A tryptophan sits in a loop just ahead of the paired cysteines of this Ligilactobacillus thioredoxin, offering a broad aromatic face to a binder. Here the binder is an antibody Fv. Every structure and change in binding below is a computational prediction, unconfirmed by experiment.

Target: MAVNLTAKNFETETQDGLVMVDFWADWCQPCKMLNPILEQLEDEFGNQIKFAKVDVEKQMELAEKFGIQNIPAQILFIDGQAKEKVTGYKPKAQFEKYLTKKIADYQAED

Starting design: VH: EVQLVQSGAEVKEPGSSVKVSCKASGGIFSDLFISWVRQAPGQGLEWMGVIIPRVGTTNYAQKFQGRVTITADESTTTVYMELSSLRSDDTALYYCARLEIKYDDSGNTGFFSDPWGQGTLVTVSS VL: AIRMTQSPSSLSASVGDRVTITCRASQSIESNLNWYQQKPGKAPKVLIYGASNLHSGVPSRFSGSGSGTDFTLTISRLQPEDFATYYCQQHILFTASFGGGTKVEIK

Computed backbone of the complex, before any changes:
Amino acid sequence: MAVNLTAKNFETETQDGLVMVDFWADWCQPCKMLNPILEQLEDEFGNQIKFAKVDVEKQMELAEKFGIQNIPAQILFIDGQAKEKVTGYKPKAQFEKYLTKKIADYQAED
Amino acid sequence: EVQLVQSGAEVKEPGSSVKVSCKASGGIFSDLFISWVRQAPGQGLEWMGVIIPRVGTTNYAQKFQGRVTITADESTTTVYMELSSLRSDDTALYYCARLEIKYDDSGNTGFFSDPWGQGTLVTVSS
Amino acid sequence: AIRMTQSPSSLSASVGDRVTITCRASQSIESNLNWYQQKPGKAPKVLIYGASNLHSGVPSRFSGSGSGTDFTLTISRLQPEDFATYYCQQHILFTASFGGGTKVEIK
Repeated sequence: MAVNLTAKNFETETQDGLVMVDFWADWCQPCKMLNPILEQLEDEFGNQIKFAKVDVEKQMELAEKFGIQNIPAQILFIDGQAKEKVTGYKPKAQFEKYLTKKIADYQAED
Repeated sequence: EVQLVQSGAEVKEPGSSVKVSCKASGGIFSDLFISWVRQAPGQGLEWMGVIIPRVGTTNYAQKFQGRVTITADESTTTVYMELSSLRSDDTALYYCARLEIKYDDSGNTGFFSDPWGQGTLVTVSS
Repeated sequence: AIRMTQSPSSLSASVGDRVTITCRASQSIESNLNWYQQKPGKAPKVLIYGASNLHSGVPSRFSGSGSGTDFTLTISRLQPEDFATYYCQQHILFTASFGGGTKVEIK
């Protein structure tokens, strides 16, 4: 179950480990198409990666801070550091390859 | 189709406030995103801010932060823009416009204003 | 805030000319750029959204290009009804700003 992020809890929720942050809005049809994919990824990777969401309608300052110019968008945070930004609709397999590699890299460096 | 009808022209004293209305019809009000743009005589367009009625969130241009307030009244399907501490260089034609959202082939969002209201002339006496 | 620099501020052209107007953003805005046309006494109307997408009902002689910081509006064969002022606008999510405008006048 993804954590809802706000300006108040963002740093605390993202500062440690791997955190996948999804930037979304209710009117965003491609975001709605991604929801089941992100839920499946959380089921698959949730023990190794925290999943979190930012509602850009309510958290416009967070979206601006991280340079979100389009939605849907996802950013992986590693120990509080924003990594690659993914925008637009992507199939599940693409996310699986990306996250699998990032988990492996993170575990090797630890 | 969505239509936006604004309140009539106003003449104001420096230091006062003005509240311009923008009545929407032809859509579901809570789904309409309404922007405000002004244009001083002979000058260009100046973006002021936006309201998202569904969540009640507003965003204002930095120049107007602290002086502008945009509100919505669902019962009358009307958005209001209030500008306080008026001065002579606030004389302008004030527009409301619906913020439309489109998606490109990659699923990226595009935001633009269509349609526009007819404009409300606000004159601040000097 | 993202500043939009539009050039030229005005130009003179003849019917049938190819007209090019440019817009530069102070930082990358990807493809989040719109073009509006405004005639005297009228509200602006959108021509192009997302840098290159022609809005419904806009003649195909209008085209837009660019990404990042540099954008161009082109009118391939200027018509009498195209004499107007043109504005670029960046619009990223719920924040926007306009360029200074380009007045296209009859030569």

Antibody residues are marked HC (heavy chain) or LC (light chain) and numbered sequentially along each chain. Unmarked residues belong to the target. Each trial is compared with the working design, the best so far.

Problem: Would LC N32Q, in CDR-L1, disrupt binding?

Solution: Yes, predicted binding weakens. Both side chains only graze Gln69 and Asn70, so the contacts don't explain the cost of the longer amide. LC Asn32 stays.

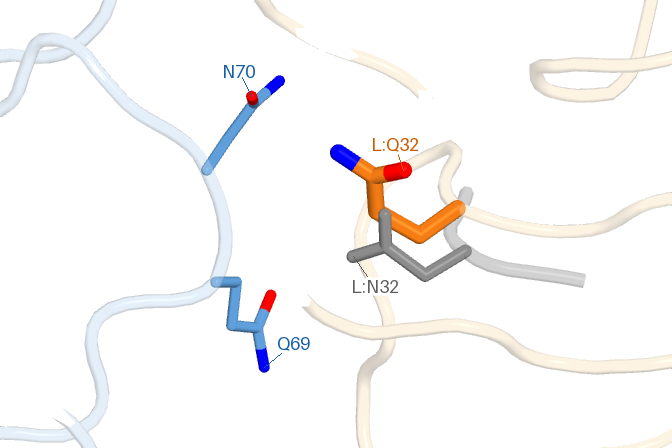
LC N32Q beside Gln69 and Asn70, with the old side chain gray, the new one orange and the target's residues blue. Throughout, dashed lines are the polar contacts of just the one model drawn; the text counts only contacts that most of the models share.

Problem: Is HC Y103E, in CDR-H3, an improvement?

Solution: No, it is predicted to be on par. Tyrosine rests against Trp27 and Pro30 and hydrogen-bonds to the Trp27 backbone. Glutamate keeps only Pro30 but bonds to the Gln29 backbone, which may compensate. The tyrosine remains.

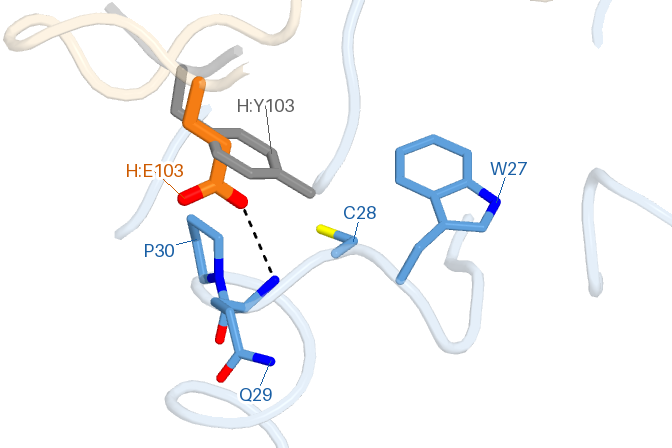
HC Y103E with Trp27, Gln29 and Pro30.

Problem: Is LC I29P worth synthesizing for tighter binding?

Solution: No, it is expected to bind worse. The isoleucine only brushes Gln69, yet with proline the complex cannot be modelled reliably. Proline's constrained backbone may distort CDR-L1, and the mutation is dropped.

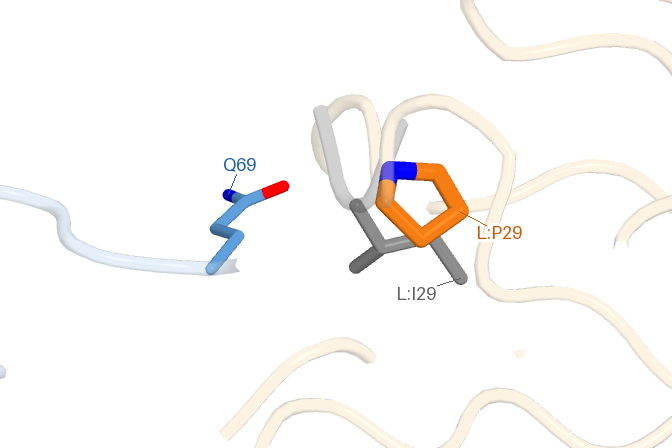
LC I29P near Gln69.

Problem: Would HC S106M, in CDR-H3, disrupt binding?

Solution: No, predicted binding looks undisturbed. Serine lies lightly against Gly88 and Tyr89. Methionine bonds to Tyr89 backbone to backbone, which makes no use of its larger side chain. The serine stays.

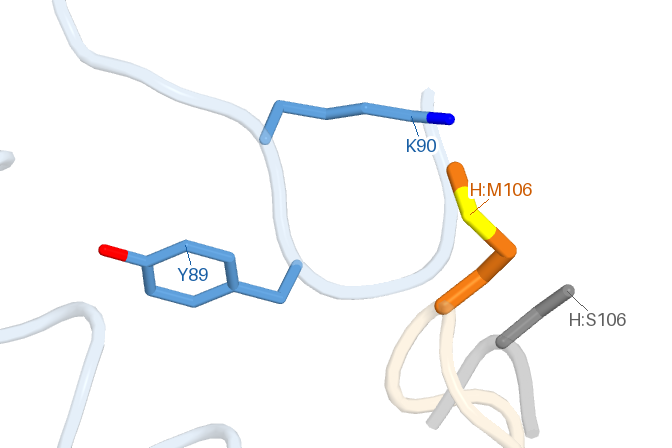
HC S106M beside Tyr89 and Lys90.

Problem: Does LC E30I, in CDR-L1, improve on the working design?

Solution: No, the two are predicted to be level. Isoleucine still leans on Gln69 but cannot make glutamate's hydrogen bond to Asn70. New bonds from LC Asn32 to Asn70 and from HC Thr109 to the Ile71 backbone may offset that. The mutation is not kept.

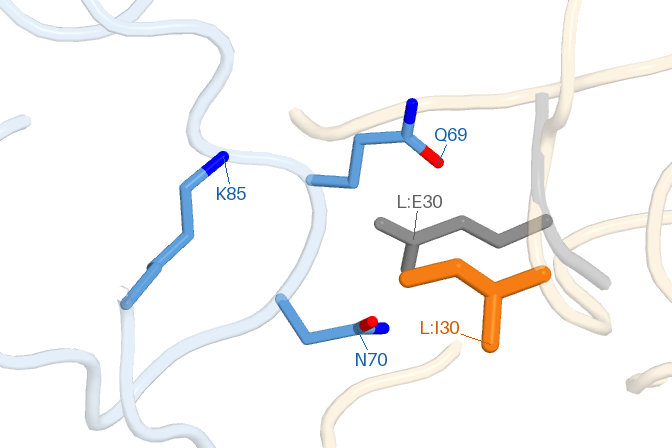
LC E30I with Gln69, Asn70 and Lys85.

Problem: Is a variant with HC T57R and HC Y103F worth making?

Solution: Yes, it is predicted to bind better. In CDR-H2, arginine keeps threonine's contact with Met60, shifts its backbone hydrogen bond from Glu57 to Lys58, and reaches Glu61 for a salt bridge. Phenylalanine gives up the bond to Trp27 but lies against Trp27, Cys28 and Pro30. HC Thr109 also gains a bond to the Ile71 backbone. This trial cannot divide the credit, and both mutations enter the working design.

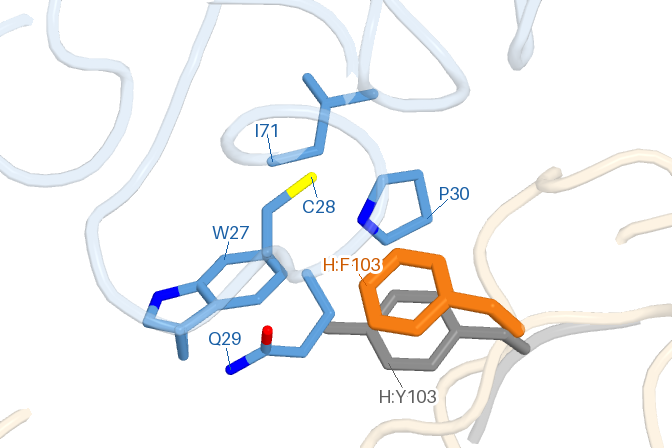
HC Y103F with Trp27, Cys28 and Pro30.

Problem: Would HC F33V, in CDR-H1, disrupt binding?

Solution: No, the prediction hardly moves. Valine loses phenylalanine's contact with Trp27, while HC Val55 settles against Glu57. That ring contact seems dispensable, but removing it gains nothing, so the phenylalanine stays.

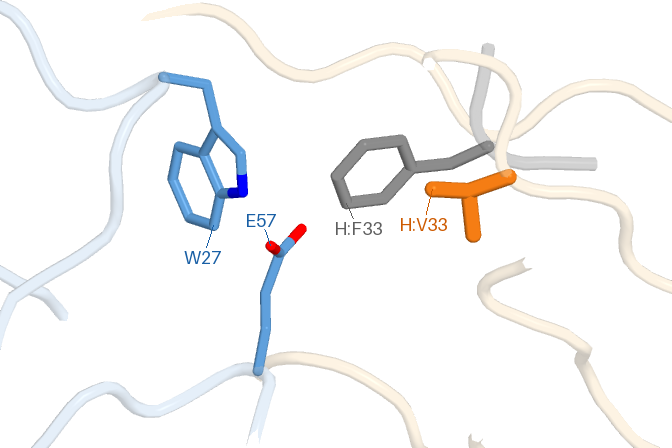
HC F33V near Trp27 and Glu57.

Problem: Is HC R57K an improvement?

Solution: No, predicted binding is comparable. Lysine holds on to Met60 but loses the Lys58 hydrogen bond and the Glu61 salt bridge. A flexible positive side chain may be enough near this acidic patch. Arginine is retained.

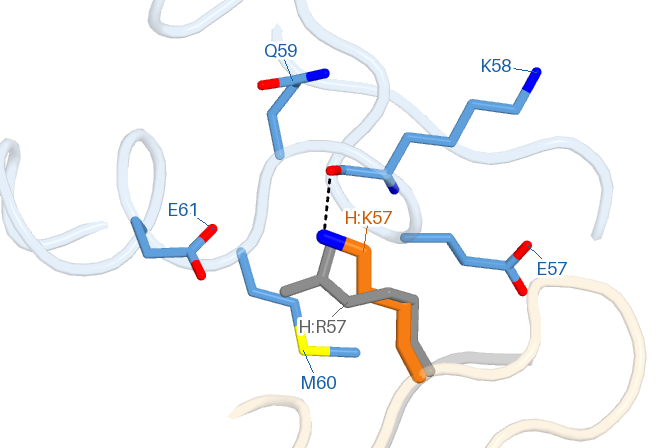
HC R57K with Lys58, Met60 and Glu61.

Problem: Is HC R57F worth synthesizing?

Solution: No, it is expected to bind far worse. Phenylalanine also touches Met60 without arginine's polar bonds, and HC Ile52 loses Met60 as LC Leu93 picks it up. Since lysine tolerates losing the same bonds, the likelier trouble is a rigid, uncharged ring between Glu57 and Glu61. Arginine stays.

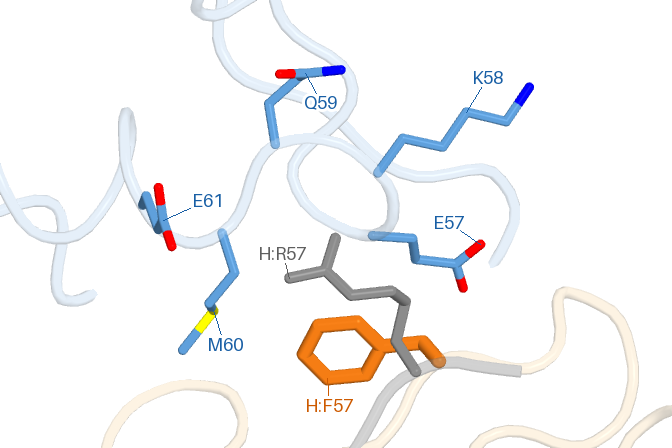
HC R57F with Glu57, Met60 and Glu61.

Problem: Would HC N108Y, HC T109A and LC N32S together disrupt binding?

Solution: Yes, predicted binding falls sharply. In CDR-H3, tyrosine engages Asn70 more closely than asparagine does, but alanine loses threonine's hydrogen bonds to Asn70 and Ile71 and its packing on Ile71. LC Ser32, like the asparagine, only skims Gln69 and Asn70. Other contacts with Trp27, Gln69 and Tyr89 disappear too. The lost threonine is a plausible cause, though it is not tested alone. All three are discarded.

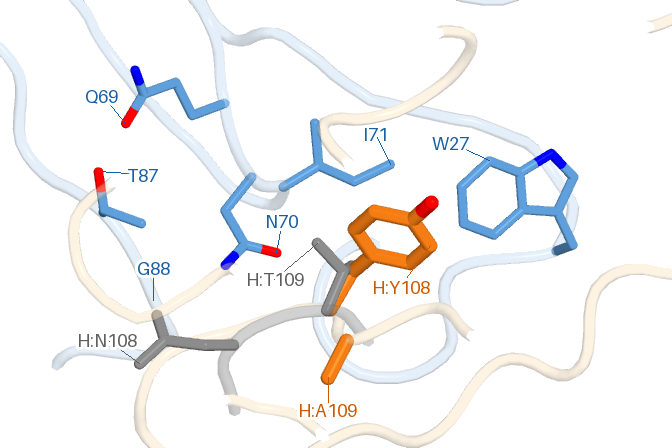
HC N108Y and HC T109A with Asn70, Ile71 and Thr87.

Problem: Does combining HC T109I, LC L93H and LC F94Y improve the working design?

Solution: No, the prediction is a large step backward, with no trustworthy binding arrangement. Isoleucine removes the hydroxyl that bonds to Asn70 and Ile71. In CDR-L3, the other mutations add polarity where LC Leu93 meets Ile68 and LC Phe94 nestles among Trp27, Val56, Glu57 and Met60. Any of these could be responsible, and none is kept.

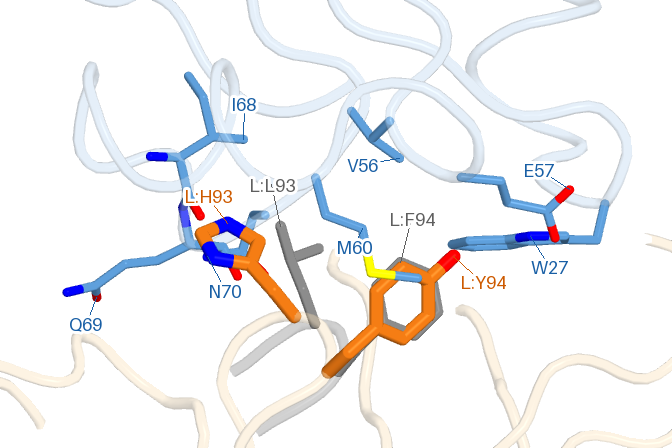
LC F94Y and LC L93H laid onto the earlier design's pose, near Trp27, Met60 and Ile68.

Problem: Is HC T109S worth making for tighter binding?

Solution: Yes, binding is predicted to improve. Serine loses threonine's side-chain bond to Asn70 but keeps the backbone one, holds Ile71, and adds a backbone-to-backbone bond there. HC Asn108 now bonds to Thr87, and LC Asn32 to Asn70. Shedding a methyl while keeping the hydroxyl may let the loop sit closer. Serine is carried forward.

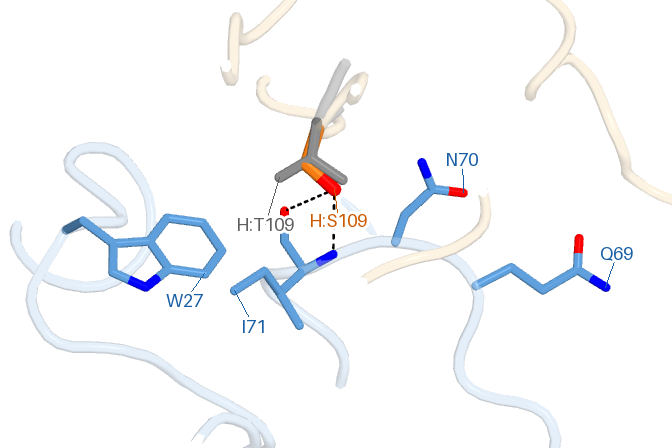
HC T109S with Trp27, Asn70 and Ile71.

Problem: Would HC F33H disrupt binding?

Solution: No, it enhances predicted binding. Histidine keeps a ring against Trp27 and adds a hydrogen bond to Glu57, although LC Asn32 lets go of Asn70. With valine and phenylalanine level, the polar bond is the likely advantage. Histidine joins the working design.

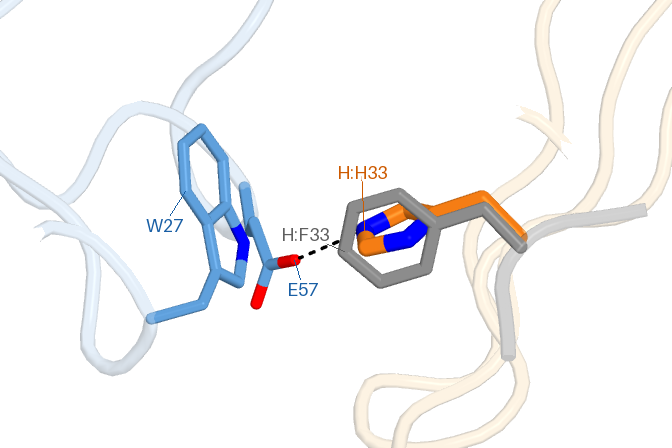
HC F33H with Trp27 and Glu57.

Problem: Is the reversal HC F103Y an improvement?

Solution: No, it is predicted to be a step backward. Both rings contact Trp27, Cys28 and Pro30, but tyrosine does not recover its earlier hydrogen bond. An unpartnered hydroxyl may be costly here, whereas glutamate found a backbone partner. Phenylalanine stays.

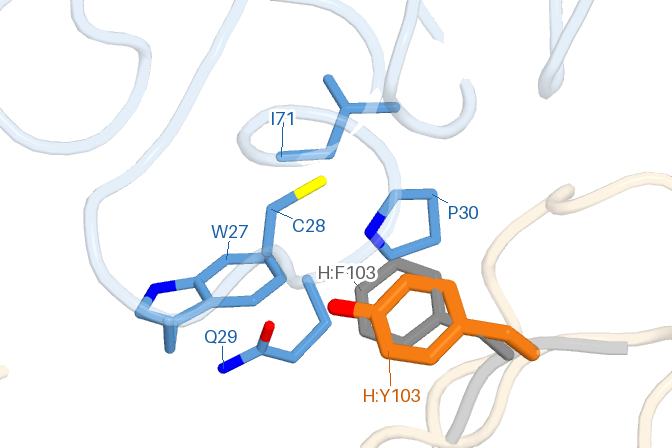
HC F103Y with Trp27, Cys28 and Pro30.

Problem: Is a variant with HC G110K, HC F111L and LC E30N worth synthesizing?

Solution: Yes, it is expected to bind better. In CDR-H3, lysine brushes Asn70 where glycine has no steady contact, and leucine gives up phenylalanine's hold on Trp27. LC Asn30 trades glutamate's packing on Gln69, bond to Asn70 and salt bridge to Lys85 for a hydrogen bond to Gln69. Meanwhile, HC Ser109 closes on Trp27, and HC Asn108 on Asn70 and Thr87. CDR-H3 may be seating better, but no single mutation can claim the gain. All three are adopted.

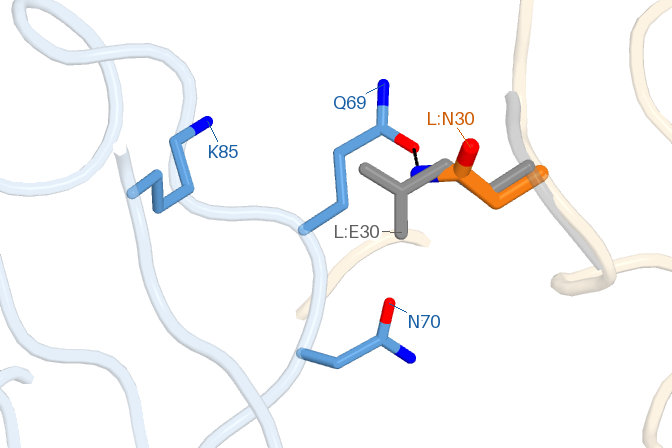
LC E30N with Gln69, Asn70 and Lys85.

Problem: Would HC N108S disrupt binding?

Solution: No, predicted binding is about the same. Serine still rests on Asn70 but loses asparagine's contact with Thr87 and its hydrogen bonds to Thr87 and the Gly88 backbone. These apparently add little. Asparagine remains.

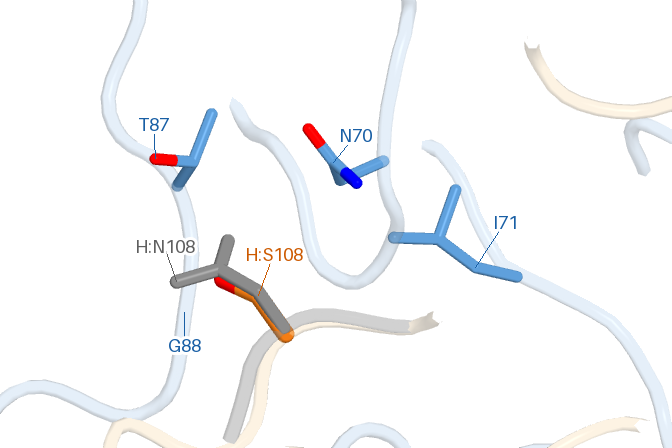
HC N108S with Asn70, Thr87 and Gly88.

The best design carries HC F33H, T57R, Y103F, T109S, G110K and F111L, plus LC E30N. It is predicted to bind far better than the start, with a confidently modelled interface.

Final design: VH: EVQLVQSGAEVKEPGSSVKVSCKASGGIFSDLHISWVRQAPGQGLEWMGVIIPRVGRTNYAQKFQGRVTITADESTTTVYMELSSLRSDDTALYYCARLEIKFDDSGNSKLFSDPWGQGTLVTVSS VL: AIRMTQSPSSLSASVGDRVTITCRASQSINSNLNWYQQKPGKAPKVLIYGASNLHSGVPSRFSGSGSGTDFTLTISRLQPEDFATYYCQQHILFTASFGGGTKVEIK

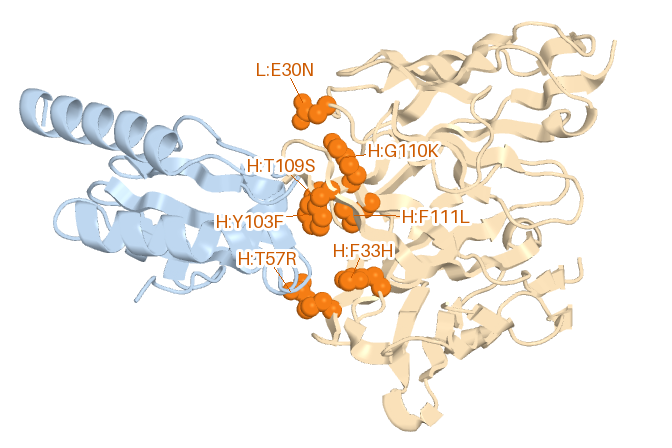
The final complex, with the target pale blue, the binder pale orange and side chains that differ from the start as orange spheres.

For this target, the predictions favor surrounding Trp27 with nonpolar surface from HC Ile101, HC Phe103 and LC Phe94, plus a histidine at HC 33 that also bonds to Glu57. The acidic residues suit positive partners: arginine or lysine at HC 57 near Glu61, and the unvaried HC Arg54 against Asp26 and Glu57. Along Asn70 and Ile71, the preference is a small hydroxyl side chain at HC 109, with serine ahead of threonine. HC 106 and 108 tolerate some change, as does LC 30.

The predictions argue against phenylalanine at HC 57, tyrosine in place of HC Phe103, proline at LC 29 and glutamine at LC 32. Removing the HC 109 hydroxyl or making LC 93 and 94 more polar also looks risky, though those mutations appear only in combinations.